The Sm-like protein LSM5 poses a problem of mixed chemistry. The site in question combines aromatic and aliphatic side chains on β-strands with loops bearing charges and backbone polar groups, so a binder has to cover nonpolar surface without leaving buried polar atoms unpaired.

Target sequence: MANNPSQLLPSELIDRCIGSKIWVIMKGDKELVGILKGFDVYVNMVLEDVTEYEITAEGRRVTKLDQILLNGNNIAILVPGGSPEDGE

Starting nanobody: QVQLVESGGGLVQAGGSLRLSCGASGTDFIVLRMGWYRQASGKQRELVASINIVGYELYADSVKGRFTISRDNAKNTVYLQMNSLKPEDTAVYYCKARVIRSGRSSSYWGQGTQVTVSS

A model of the two together, with the target as the first chain:
């Protein structure tokens, strides 16, 4: 039986990002860019060298974090290799 | 390319209402956030309201309770309902859309629409 070569499982896409920068768009007004070190079946993720962006009434807030565990429940979109609009 | 088309500005008496709309057109993009900024003469452009892809709304303190942002996802269109307008709301209102295309984000601005609130 020939396999369909266009099939891509979500976990395969995320696996390709391990060791590389990933852009995480959260359900609220936060976004993260960091190096993906690993993830589990719930897409909880370990990120390193993280830049956090938050839109507030007073402007964009940028915070640097060394290493975090990100809960998968808060993720709306994952963008391999992408980044937020550069305003800094 | 993404183009933003704004409408709904004009002259209104204090206490009145206006509804702004802004549509994003083009191909091969996803709109992450749309919103409105305003710039009064001699002042810096400031955020008025924005709404993101999941419907999270953000408002400047000066407009909370008076302005309501909404989004029509099917049309990539955002609306700003402005009620109880004050002379201090007089400004050029700019639509902004932040989009993702080919794994990169970028922002586009409309040309602006004048809102003038007379006493």

Numbering runs sequentially along each chain, with no antibody scheme, and every replacement is in the nanobody. All structures and effects on binding are computational judgments of a predicted interface, not measurements. The starting nanobody, which cannot be placed reliably on the target, is the first lead.

## Design 1: position 59

Tyr59Asp, in CDR2, leaves the prediction about level. The aspartate only grazes target Ala57, and the starting sequence offers no dependable pose for comparison. It remains the current lead.

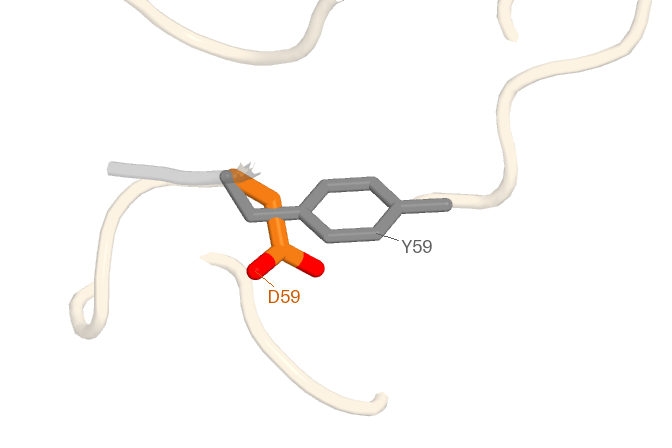
Tyr59Asp, with the old side chain gray and the new orange; target residues, blue in these close-ups, are too distant to appear here. The close-ups each come from a single predicted structure, whose polar contacts are dashed; the text follows the consensus of the predictions, so the two can differ.

## Design 2: positions 103 and 105

Gly103Arg/Ser105Gly comes out ahead in the prediction and becomes the current lead. CDR3 now has a defined position: Arg103 lies against target Val79 and hydrogen-bonds to the backbone of target Pro80, while both new residues make backbone-to-backbone hydrogen bonds with target Ser83. Arginine suits such a boundary, having a nonpolar stem and a polar tip, but the two contributions cannot be separated.

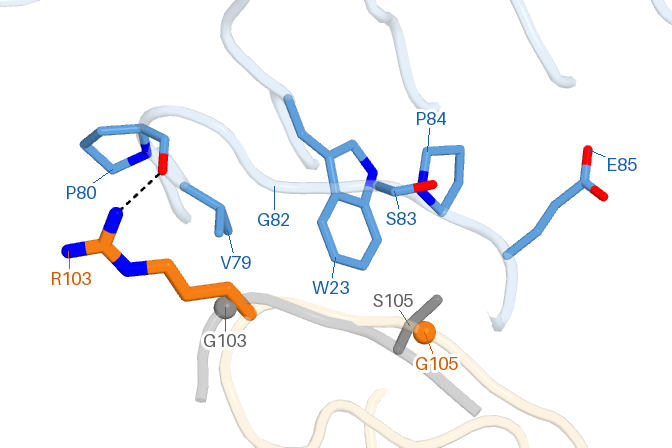
Gly103Arg/Ser105Gly with target Trp23, Val79, Pro80 and Ser83.

## Design 3: position 100

Ile100Phe is predicted to destabilize the complex and is dropped. The CDR3 isoleucine rests against target Trp23 and Val79; with phenylalanine, the pose becomes uncertain. Both are hydrophobic, so the larger, flat ring is probably the wrong shape.

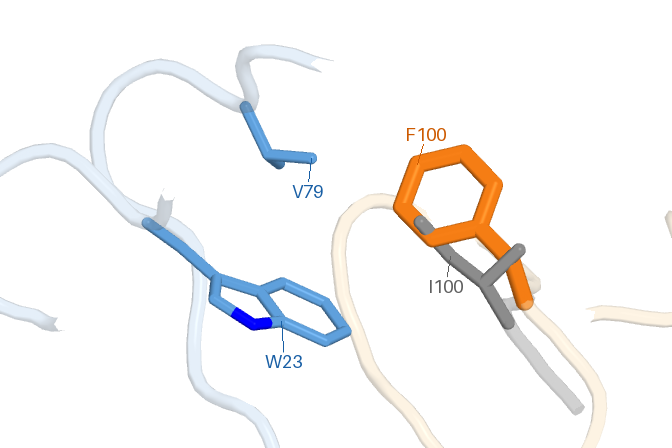
Ile100Phe with target Trp23 and Val79.

## Design 4: position 106

Ser106Tyr makes little predicted difference and is not kept. The CDR3 serine only brushes target Asp86, and tyrosine finds no consistent partner, suggesting a peripheral position.

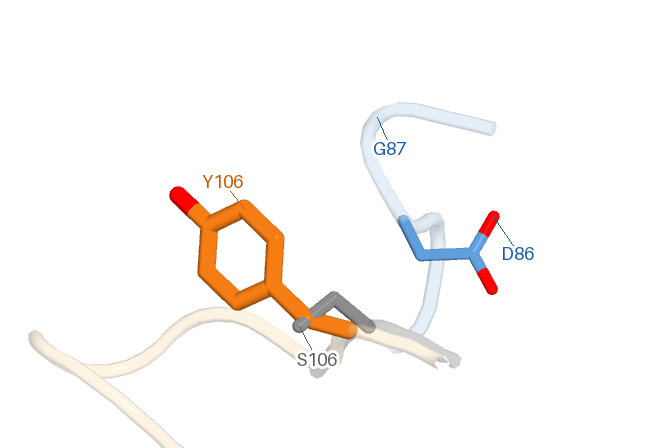
Ser106Tyr with target Asp86 and Gly87.

## Design 5: position 105

Gly105Ala comes out even in the prediction. Alanine preserves the backbone hydrogen bond with target Ser83 and adds contact with target Trp23 and Pro84. A methyl group apparently fits without paying off, so glycine stays.

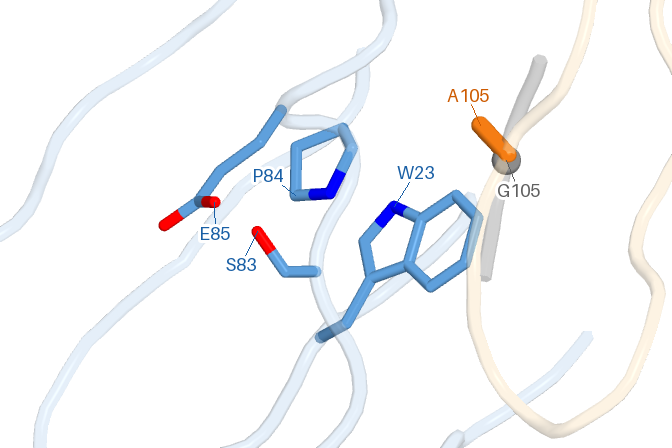
Gly105Ala with target Trp23, Ser83 and Pro84.

## Design 6: positions 33 and 106

Arg33Gln/Ser106Asn falls far behind in the prediction and is discarded. In the current lead, CDR1 Arg33 skims target Gly28, Asp29 and Ile55, and Ser106 skims target Asp86. The variant has no reliable placement, a loss that such light contacts do not explain.

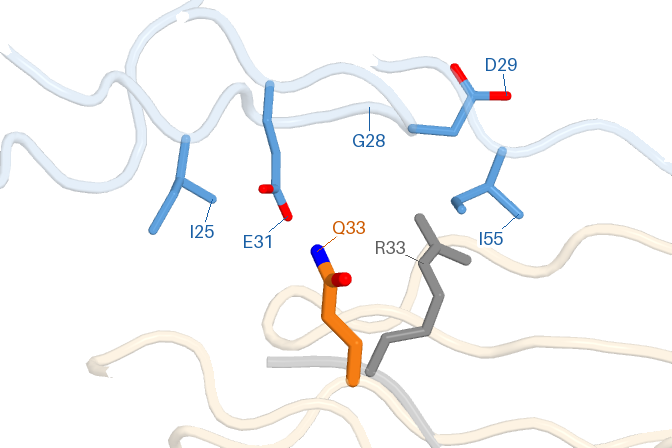
Arg33Gln, laid onto the earlier design's pose, with target Gly28, Asp29 and Ile55.

## Design 7: positions 56 and 106

Tyr56Met/Ser106Gly leaves predicted stability about unchanged and is not adopted. The CDR2 tyrosine covers target Gly28 and Asp29, whereas methionine just reaches target Lys27 and Gly28. Gly106 stays marginal to target Asp86. Elsewhere, binder Asn52 gains a hydrogen bond to target Asp29 and binder Ile100 meets target Ile77, perhaps offsetting the lost ring.

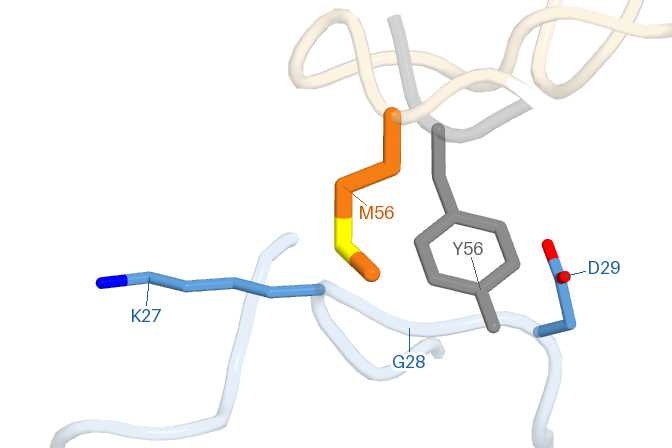
Tyr56Met with target Lys27, Gly28 and Asp29.

## Design 8: positions 33 and 56

With Arg33Leu/Tyr56His, the prediction is again level and the current lead stands. Histidine trades the tyrosine's packing for a hydrogen bond to target Asp29, which binder Asn52 also engages. Leu33 lightly touches target Asp29 and Ile55, so a positive charge at 33 seems dispensable, at least in this pairing.

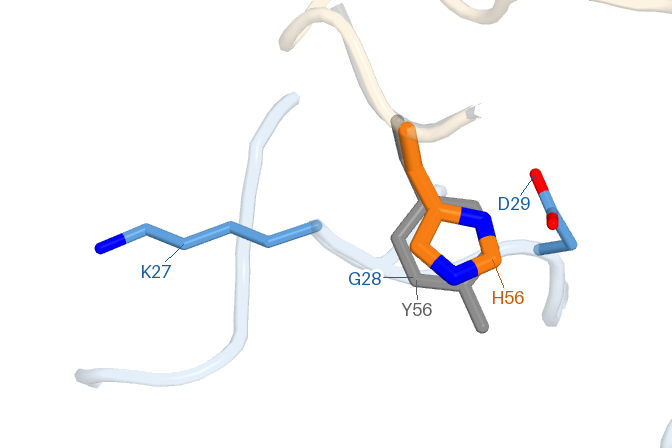
Tyr56His with target Lys27, Gly28 and Asp29.

## Design 9: positions 100 and 103

Ile100Tyr/Arg103His comes out behind in the prediction and is set aside. The pose is no longer dependable, removing the two residues' defined contacts with target Trp23, Val79, Pro80 and Ser83. A ring at 100 may again be the trouble, but histidine also lacks arginine's reach, and either could be responsible.

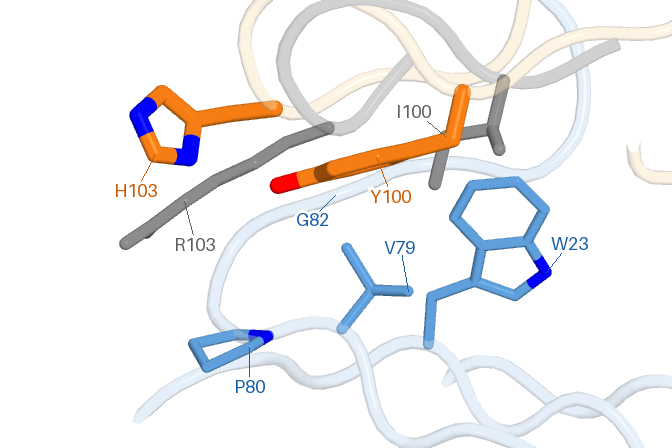
Ile100Tyr/Arg103His with target Trp23, Val79 and Pro80.

## Design 10: position 104

Arg104Lys is neutral in the prediction, so arginine stays. Its glancing contacts with target Trp23, Ser83 and Glu85 give way to firmer lysine contact with target Glu85, whose backbone gains a hydrogen bond from binder Arg98. Either long, positive side chain appears acceptable near this acidic tail.

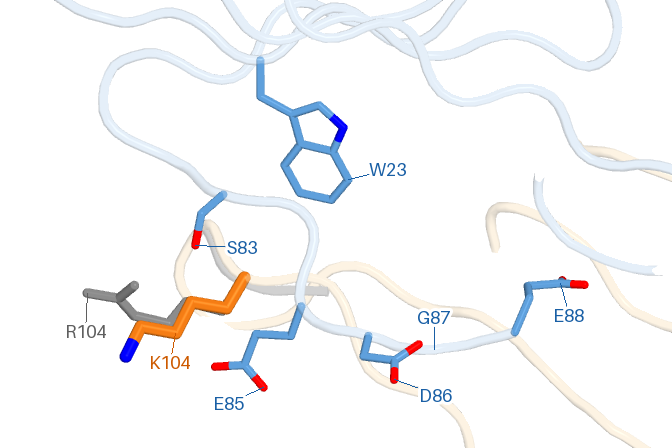
Arg104Lys with target Trp23, Ser83 and Glu85.

## Design 11: positions 98 and 106

Arg98Tyr/Ser106Val is predicted to stabilize the complex and takes over as the current lead. In CDR3, Arg98 gives up a salt bridge with target Glu31 and a hydrogen bond to the backbone of target Pro84; tyrosine bonds to the backbone of target Glu85 instead. Val106 has only fleeting contact with that glutamate. The salt bridge thus looks expendable, though neither replacement can be credited alone.

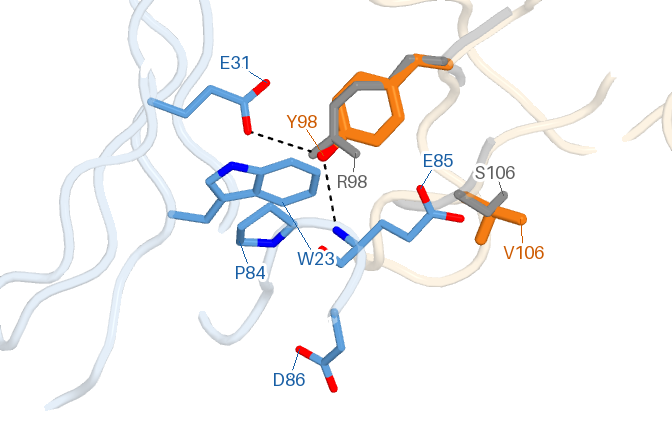
Arg98Tyr/Ser106Val with target Glu31, Pro84, Glu85 and Asp86.

## Design 12: positions 32 and 104

Leu32Met/Arg104Ser is predicted to destabilize the complex and is not retained. CDR1 Leu32 sits against target Trp23 and Ile25, while methionine keeps Ile25 but exchanges the tryptophan for target Ile77. Arg104, which hydrogen-bonds to target Ser83 in the current lead, becomes a serine that merely brushes target Trp23 and Ser83. Either loss could matter.

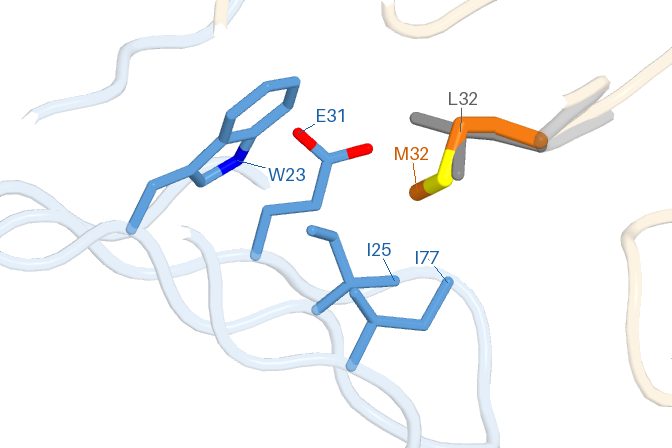
Leu32Met with target Trp23, Ile25 and Ile77.

## Design 13: position 105

Gly105Ser comes out far behind in the prediction, and glycine is kept. The variant lacks a credible pose, and with it the backbone bond to target Ser83. Since alanine was tolerated in an earlier lead, the likely problem is a hydroxyl crowded or left unpaired beside target Trp23 and Pro84.

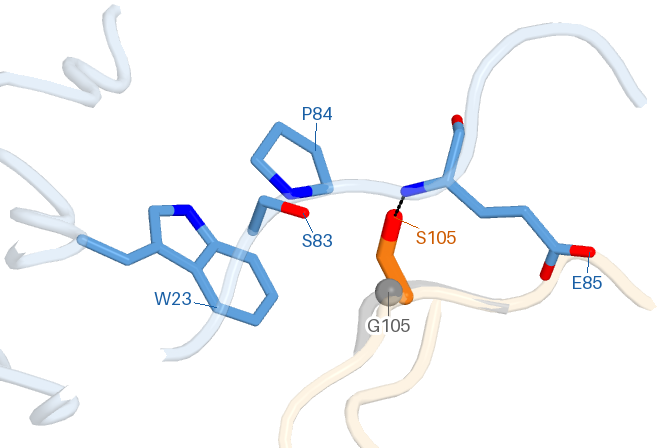
Gly105Ser with target Trp23, Ser83 and Pro84.

## Design 14: position 59

Tyr59Asp now comes out ahead in the prediction and joins the current lead. Tyrosine and aspartate alike only graze target Ala57, so contacts do not explain the gain. The same replacement was neutral in the starting sequence, suggesting that its effect depends on the remodelled CDR3.

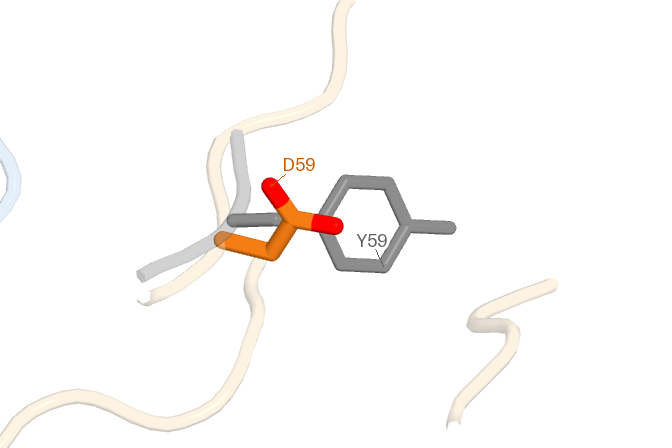
Tyr59Asp, with no target residue near enough to draw.

## Design 15: positions 58 and 106

Leu58Asn/Val106Phe is predicted to destabilize the complex severely and is discarded. CDR2 Leu58 lies against target Ile55 and Thr56, Val106 skirts target Glu85, and the variant cannot be placed with confidence. An amide on that largely nonpolar patch is a plausible cause, since an earlier lead tolerated a ring at 106, but neither change is isolated.

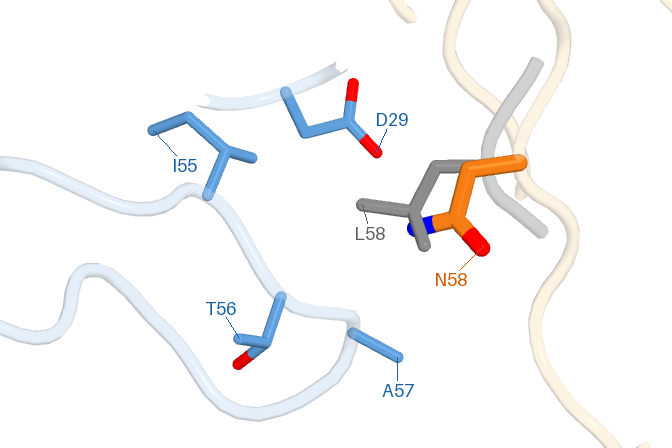
Leu58Asn, laid onto the earlier design's pose, with target Ile55, Thr56 and Ala57.

## Design 16: position 32

Leu32Ile is predicted to stabilize the complex and becomes the current lead. Both isomers contact target Trp23 and Ile25. With the same partners, the gain may reflect a closer fit or the narrower conformational range of a β-branched residue.

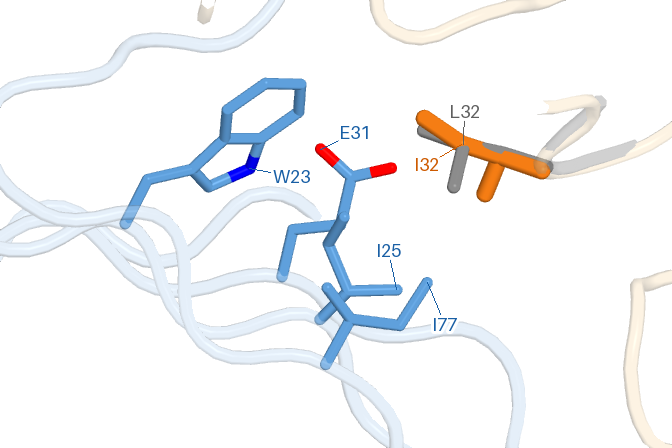
Leu32Ile with target Trp23, Ile25 and Ile77.

## What the target asks of a binder

The best design overall carries Leu32Ile/Tyr59Asp/Arg98Tyr/Gly103Arg/Ser105Gly/Ser106Val. It comes out far ahead of the start in the prediction, with a confidently modelled interface.

Final nanobody: QVQLVESGGGLVQAGGSLRLSCGASGTDFIVIRMGWYRQASGKQRELVASINIVGYELDADSVKGRFTISRDNAKNTVYLQMNSLKPEDTAVYYCKAYVIRSRRGVSYWGQGTQVTVSS

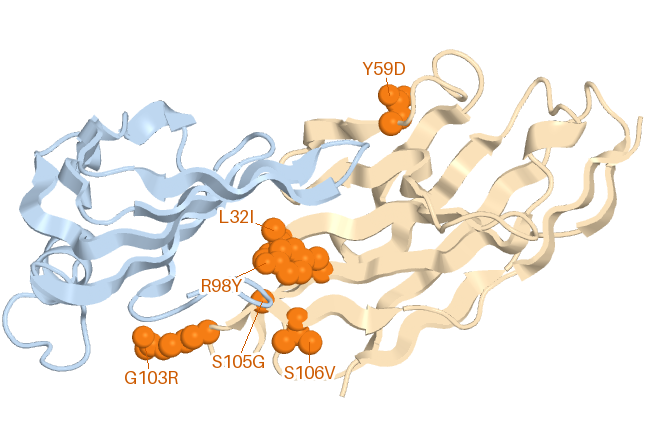
The final complex, with the target pale blue, the binder pale orange and side chains that differ from the start as orange spheres.

The predictions favor branched aliphatic side chains over the target's hydrophobic strands. Binder Ile32 and Ile100 share target Trp23 and Ile25, with Ile100 also reaching target Ile77. Binder Leu58 covers target Ile55 and Thr56, and framework Leu47 meets target Ala57.

Around these, they favor hydrogen bonds to the target's loops. Binder Asn52 engages the backbone of target Lys27 and Gly28, flanked by binder Val54 and the more replaceable Tyr56. In CDR3, Arg103 rests on target Val79 and joins binder Arg104 and Gly105 in bonding to target Ser83. Binder Tyr98 links target Glu31 and Glu85, and binder Ser107 also bonds to that second glutamate.

On the binder, the predictions favor a long, positive residue at 104, glycine or alanine at 105 and, for unclear reasons, aspartate at 59. They argue against serine at 105 and aromatic rings at 100 and, less certainly because it was only tried in a pair, a polar residue at 58.